# Reshaping a minibinder against a SnoaL-like protein from Euzebya

The surface this binder covers is mostly helical, flanked by loops, and mixes arginines with nonpolar side chains. It belongs to the target, a SnoaL-like domain-containing protein from Euzebya.

Target sequence: MPDSPASEPRPTNPRATVEAYFAAVNARDFDALAALFAEDATFSPVGSRDRQGRADIAAYYPPLLAGFERGTDTPTRISVADRVVTVEIGFEGRTVGGADIAFDAVDVFDIDEDGHIARLSLWYDTRDVARQVRAANG

Starting binder, 69 residues: SPEVERRLRIAQRIAKELWDIVSGLEEILEDLRESGGDPEEYAMVEDIHDFLDWSYVKTVLYAGALKQQ

Here is the predicted structure of the unmutated complex.
Amino acid sequence: MPDSPASEPRPTNPRATVEAYFAAVNARDFDALAALFAEDATFSPVGSRDRQGRADIAAYYPPLLAGFERGTDTPTRISVADRVVTVEIGFEGRTVGGADIAFDAVDVFDIDEDGHIARLSLWYDTRDVARQVRAANG
Amino acid sequence: SPEVERRLRIAQRIAKELWDIVSGLEEILEDLRESGGDPEEYAMVEDIHDFLDWSYVKTVLYAGALKQQ
Repeated sequence: MPDSPASEPRPTNPRATVEAYFAAVNARDFDALAALFAEDATFSPVGSRDRQGRADIAAYYPPLLAGFERGTDTPTRISVADRVVTVEIGFEGRTVGGADIAFDAVDVFDIDEDGHIARLSLWYDTRDVARQVRAANG
Repeated sequence: SPEVERRLRIAQRIAKELWDIVSGLEEILEDLRESGGDPEEYAMVEDIHDFLDWSYVKTVLYAGALKQQ
């Protein structure tokens, strides 16, 4: 017979974690954002180095977002397969230097049983973004 | 702070230098396109261009973040 466990986390809803992620990013709530990642999570943002561990991952966001006067990620399509959540996103924002930037992206989340992000990858067309920034600054 | 202002000046100089380098690579790409040059050479130069163009973007964002301090 099974013993009564010391902890009994209920299965989490992977989509709820992902919704909390976008809420935290859009609010620039970096403490809430960091807390969503597993301690040993992995992160692969296109155009930047891979990161390992909650602290390394959390450090990605503040300097990036500080370069934008405003910016909003809007999930436009969310697909859930087991504990993998794939999100199509429309980003719209403005750099501190005055460049208006808009592009589509895809984020892929692996959510563990505790409801933390175990793996995240970001995909978008860095050439398109670079072209927009140079055109605005030219 | 004087330290932040110094880093901002350096970042702005780097962005200008990257702009010039990327523009030079674009001249090579245009020359290859106009001459019907080797597609593999074009792809090689394009890779160099894209890495540096993205570095320009990152530098601009860094400079912007420094201005907010």

All structures and binding outcomes here are computed, not measured. Swaps always refer to the binder, and each variant is compared with the parent, the best design so far.

## E46L + G64V

What do two nonpolar swaps in helix 2 do?

Prediction: The variant comes out behind, with no reliable docking. Leucine cannot keep E46's salt bridge to target R127, and valine may crowd the spot where glycine grazes target A66, G67 and V96. The starting design remains the parent.

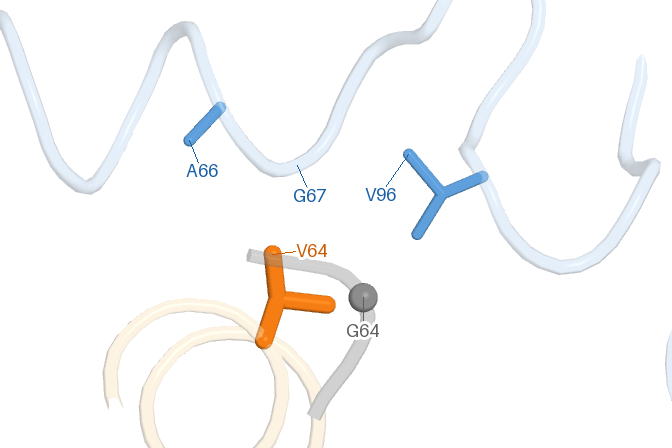
G64V near target A66, G67 and V96, with the old side chain gray, the new one orange and target residues blue. Only one of the repeated predictions is pictured each time, with dashes for its possible hydrogen bonds; a bond that most other predictions lack is treated as absent in the text.

## Y56K + L61K

Do two lysines suit helix 2?

Prediction: Predicted affinity falls sharply, and the binder's placement becomes uncertain. In the parent, Y56 lies against target R134 and hydrogen-bonds to N137, while L61 meets target G67, F68 and T95. Lysine probably suits neither an arginine neighbor nor a largely nonpolar patch.

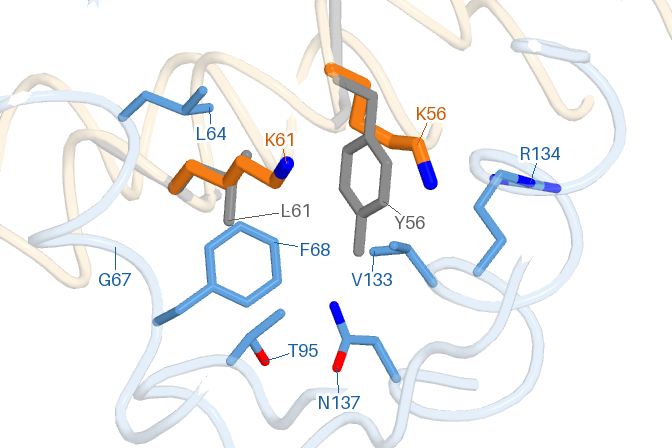
Y56K and L61K, laid onto the parent's pose, with target F68, R134 and N137.

## E26M + E46K

What follows from replacing a glutamate in each helix?

Prediction: The calculation disfavors the pair and finds no dependable arrangement. The swaps remove salt bridges from E26 to target R134 and from E46 to target R127, plausibly weakening the attraction to this positive surface.

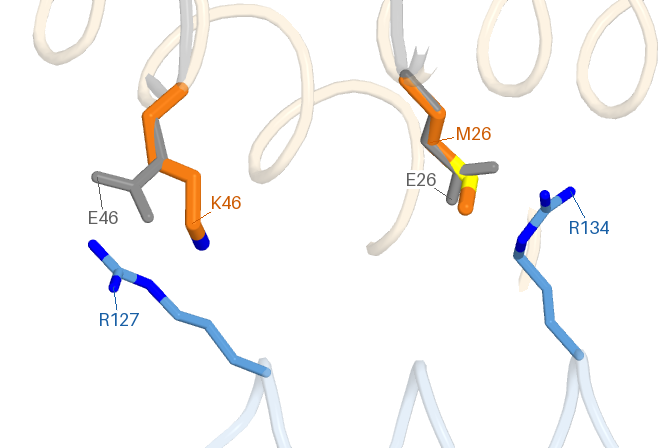
E26M and E46K, laid onto the parent's pose, with target R127 and R134.

## V22F + E26R

How does helix 1 fare with a ring and an arginine?

Prediction: It comes out behind, without a trustworthy pose. V22 rests against target R134, and E26 pairs with its charge. Reversing that pairing may cause repulsion, and phenylalanine may be too bulky.

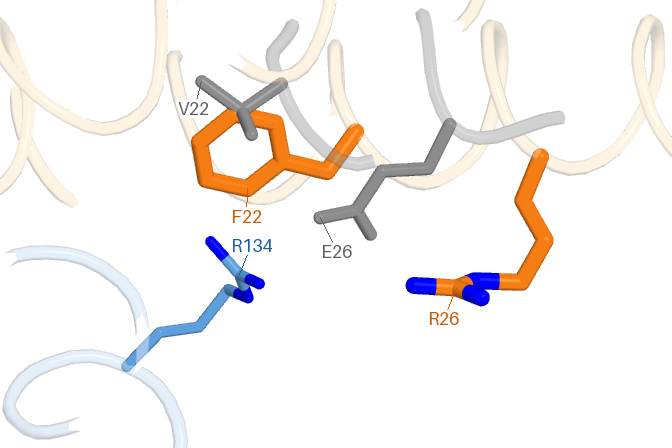
V22F and E26R beside target R134.

## Y56T + G64N

What about two small polar residues in helix 2?

Prediction: Predicted affinity falls, and the docking is uncertain. Threonine is probably too short to reproduce Y56's contacts with target R134 and N137. Asparagine adds a side chain where glycine skims the target.

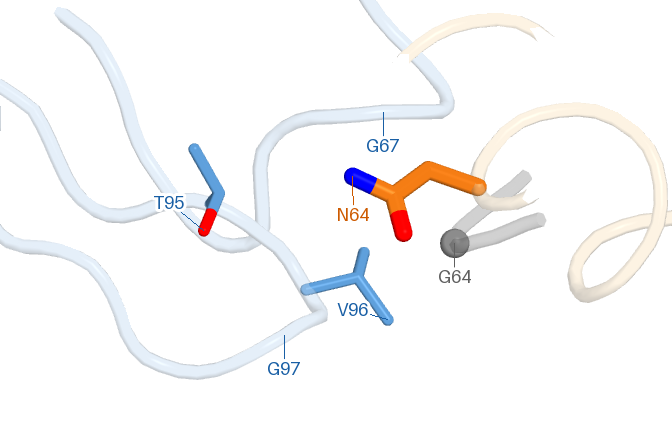
G64N near target G67, T95 and V96.

## V22T + G64A

Do a hydroxyl in helix 1 and a methyl in helix 2 matter?

Prediction: The variant is disfavored and has no settled pose. Threonine keeps valine's shape but makes the contact with target R134 more polar. Every replacement for binder G64 so far accompanies a loss, hinting at limited room, though none is tested alone.

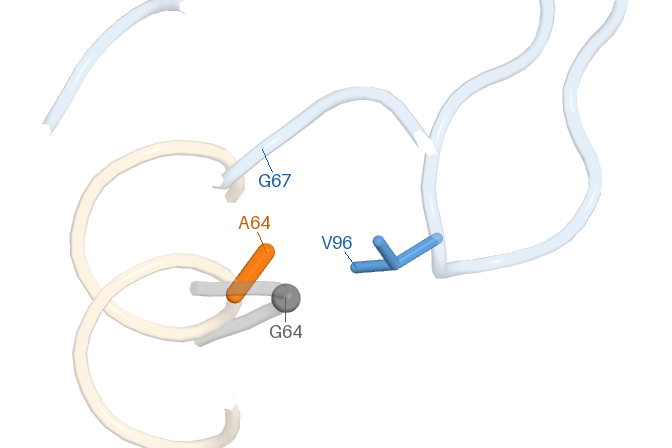
G64A beside target G67 and V96.

## D50R + Y56W

How does helix 2 take a charge reversal and a larger ring?

Prediction: It comes out about level, so the parent stays. R50 still touches target R127, but like charges replace a salt bridge. W56 gives up the hydrogen bond to target N137 while lying against V133, R134 and N137. Broader packing may offset the poorer charge match.

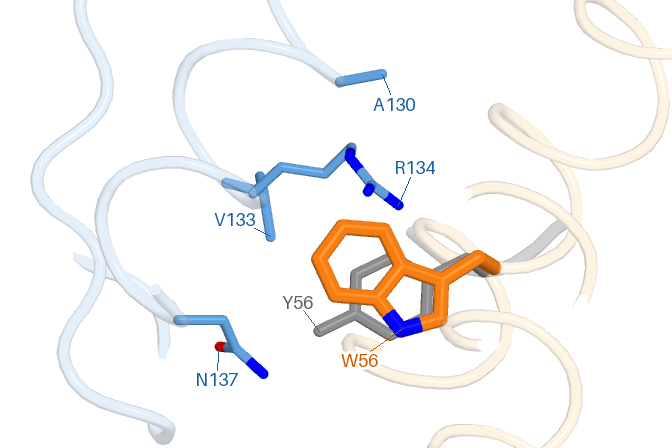
Y56W with target V133, R134 and N137.

## E46D + W54L

What happens when two helix 2 side chains shrink?

Prediction: Predicted affinity falls, with no convincing placement. W54 hydrogen-bonds to the backbone of target G47 and nestles against Y124, T126 and V129. Leucine lacks both that donor and the broad ring. Aspartate keeps E46's charge but may reach target R127 less easily.

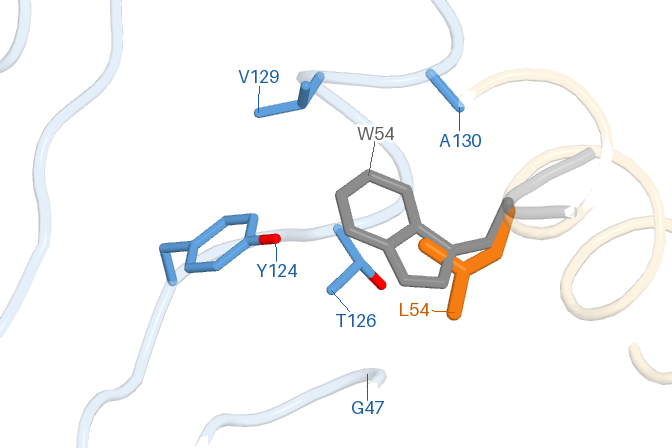
W54L among target G47, Y124, T126 and V129.

## V22H + E26R

Does histidine at 22 change the verdict on arginine at 26?

Prediction: This variant also comes out behind and docks unreliably. Again E26's salt bridge to target R134 is removed, making the charge reversal a shared suspect. Both variants also replace the compact V22 with a ring, so the cause stays open.

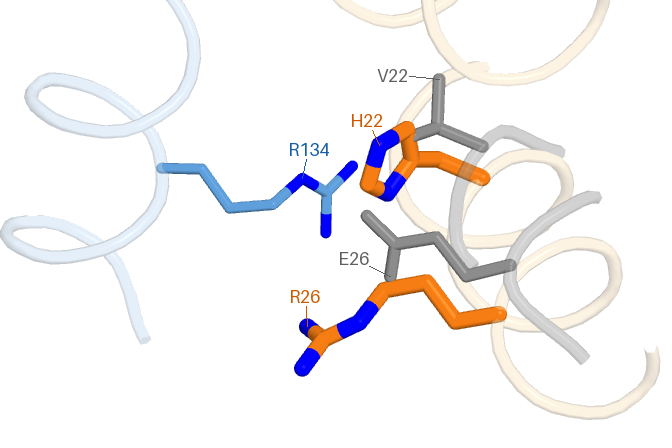
V22H and E26R beside target R134.

## V57I + Q68Y

What does extra bulk in the middle and at the end of helix 2 do?

Prediction: The calculation disfavors it and leaves the pose in doubt. In the parent, V57 touches target A130 and V133, and Q68 touches target V96. Both replacements could plausibly meet such nonpolar partners, so these contacts do not explain the loss.

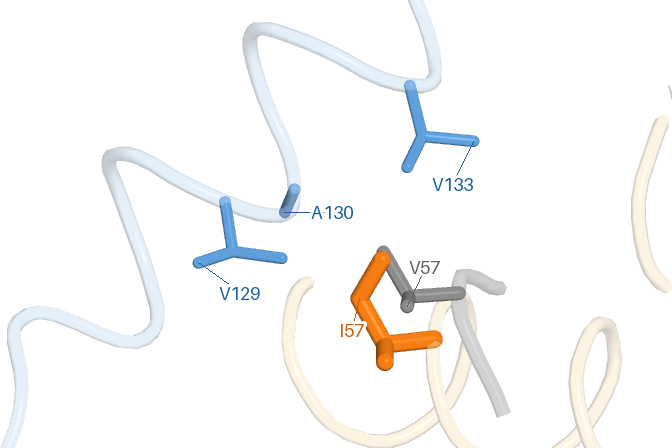
V57I with target V129, A130 and V133.

## W19N + D53E

How does a smaller residue in helix 1 combine with a longer acid in helix 2?

Prediction: Predicted affinity rises, and this becomes the parent. N19 trades tryptophan's packing against target R134, N137 and G138 for a hydrogen bond to R134. E53 keeps the A130 contact and the R134 salt bridge, and now also lies along that arginine. Binder V60 gains contact with target V133. A better fit around R134 is a plausible cause, though neither swap is isolated.

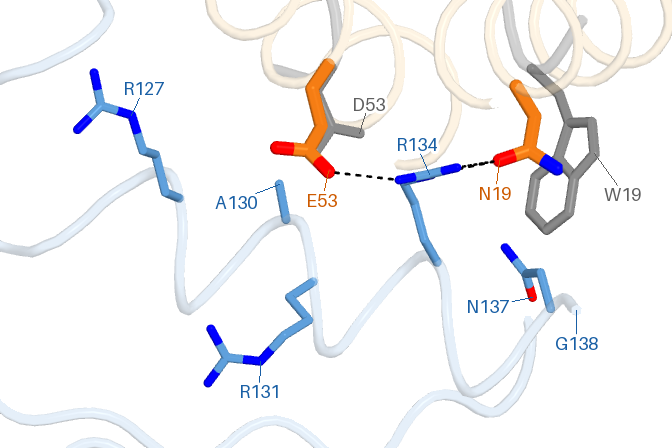
W19N and D53E with target A130, R134 and N137.

## R33E + V57Y

What do an acid in helix 1 and a tyrosine in helix 2 bring?

Prediction: The variant comes out ahead, and both swaps carry forward. Y57 keeps valine's contacts with target A130 and V133 and extends to V129, presumably covering more nonpolar surface. Position 33 makes no lasting contact before or after, but its new charge could help at a distance.

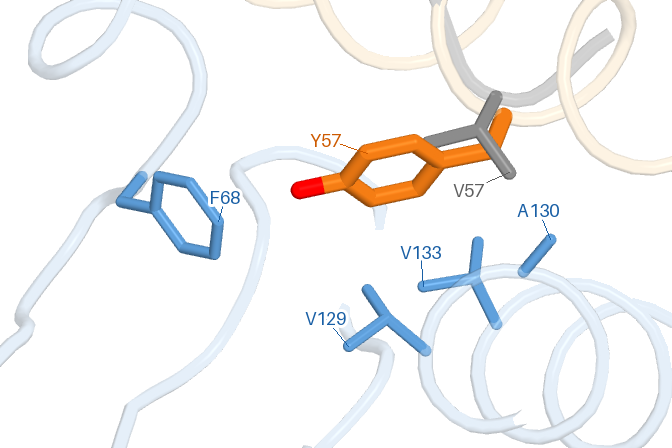
V57Y with target V129, A130 and V133.

## S23T + Q68N

How do two conservative swaps, one per helix, compare?

Prediction: Predicted affinity is essentially unchanged, and the parent stays. T23 preserves serine's hydrogen bond to target R134. N68 exchanges glutamine's contact with target V96 for a hydrogen bond to the A66 backbone, apparently an even trade.

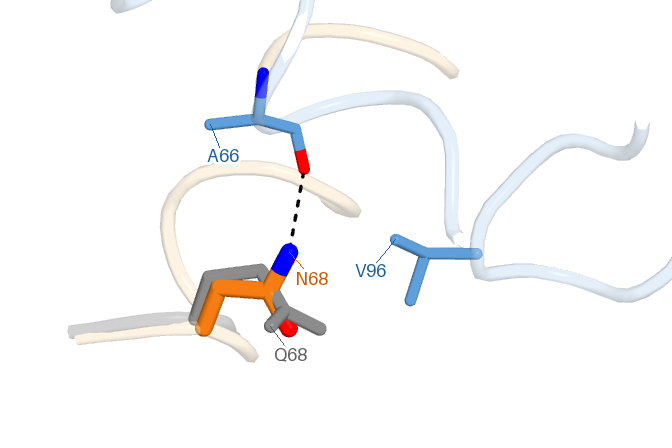
Q68N near target A66 and V96.

## Y57F + L61F

What do two phenylalanines do in helix 2?

Prediction: The variant is disfavored. F57 keeps tyrosine's partners, and F61 adds target L64 and T95 to G67 and F68. Binder Q68 gains target A66, but binder W54, V60 and A65 lose target V129, V133 and A66, respectively. The ring at 61 may displace the helix, although the missing hydroxyl at 57 could also matter.

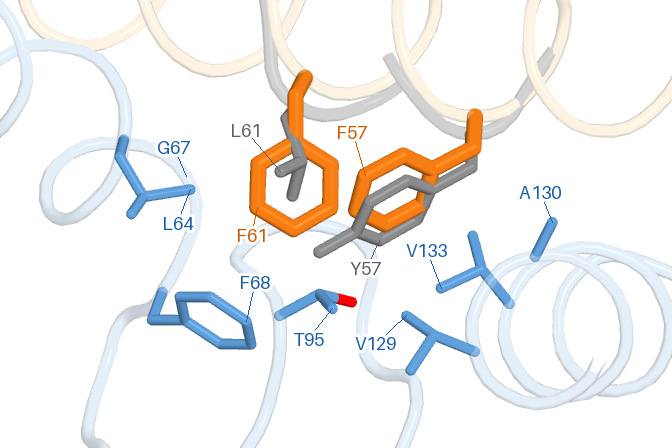
Y57F and L61F with target L64, F68, V129 and V133.

## E53Q + Y57W

How does helix 2 respond to an amide and a tryptophan?

Prediction: It comes out far behind. Q53 keeps its packing partners, but the salt bridge to target R134 becomes a hydrogen bond. W57 leaves target V129 and A130 for F68 and T95, retaining V133. Binder Y56 and V60 both lose target V133, and L61 shifts from target G67 to L64. Lost charge and an oversized ring may both contribute.

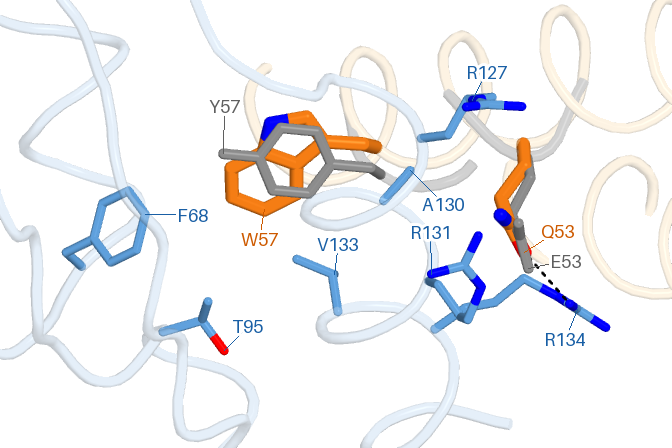
E53Q and Y57W with target F68, T95, V133 and R134.

## L61T + K67R

What follows from threonine and arginine late in helix 2?

Prediction: Predicted affinity falls steeply. T61 gives up target G67 and F68 and only brushes P63 and L64, while R67 keeps little of lysine's contact with target V96. Binder W54 and V60 lose target V129 and V133. Threonine is probably too small and polar to seat this end of the helix.

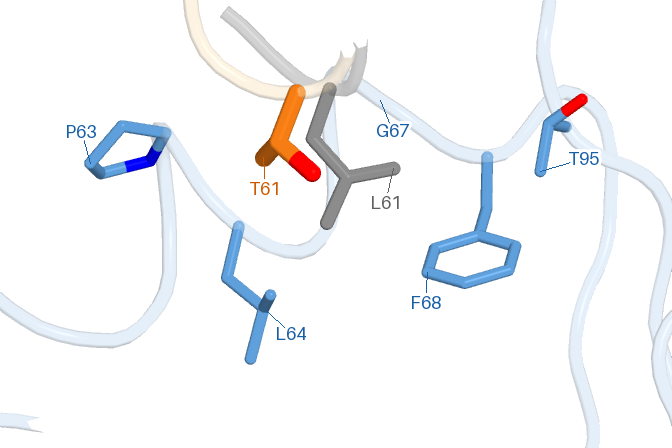
L61T near target P63, L64 and F68.

## M44R + L61I

How does helix 2 fare with an arginine and a leucine isomer?

Prediction: The calculation favors the variant, and both swaps are kept. I61 retains target F68 and exchanges G67 for L64, while binder K58 gains a hydrogen bond to the target G47 backbone. Isoleucine may seat the helix better while staying nonpolar. Position 44 has no persistent contact either way, though an indirect effect remains possible.

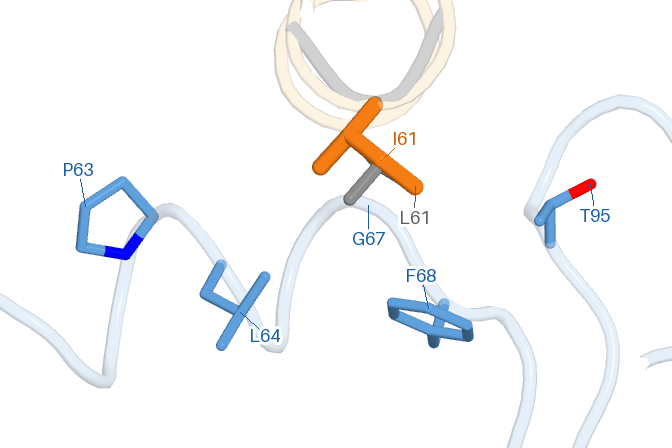
L61I with target L64, G67 and F68.

## What the target wants

The best design carries W19N + R33E + M44R + D53E + V57Y + L61I. It comes out far ahead of the start in the prediction, with a confidently modelled interface.

Final binder: SPEVERRLRIAQRIAKELNDIVSGLEEILEDLEESGGDPEEYARVEDIHDFLEWSYYKTVIYAGALKQQ

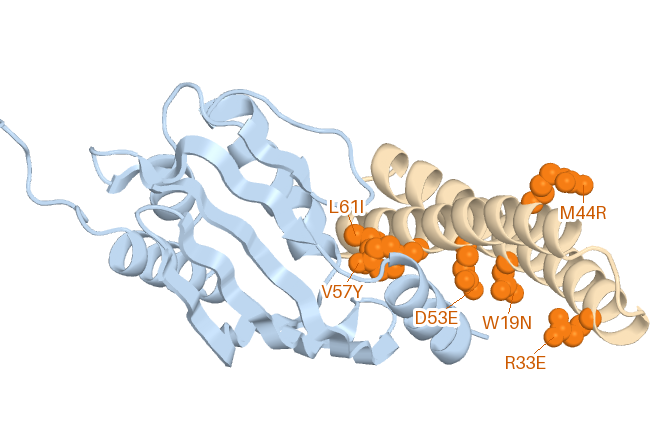
The final complex, with the target pale blue, the binder pale orange and side chains that differ from the start as orange spheres.

The predictions favor acids and hydrogen-bonding groups around the target's arginines. Binder E26 and E53 form salt bridges with target R134, which also hydrogen-bonds to N19 and S23 and rests against V22. Binder D50 pairs with target R127, and both D50 and E53 reach R131.

Along helix 2, they favor aromatic rings at 54, 56 and 57. W54 fits against target G47, Y124, T126 and V129, Y56 spans V133, R134 and N137, and Y57 covers V129, A130 and V133. Nearby, binder K58 hydrogen-bonds to target G47 and S48, and V60 meets V133. Position 61 does best with a medium aliphatic side chain against target L64 and F68.

Because swaps come in pairs, the cautions are inferences. The predictions argue against removing the acid at 26 or 53, shrinking W54, losing the ring at 56, putting tryptophan at 57, adding a side chain at 64, or placing a charged, small polar or aromatic residue at 61.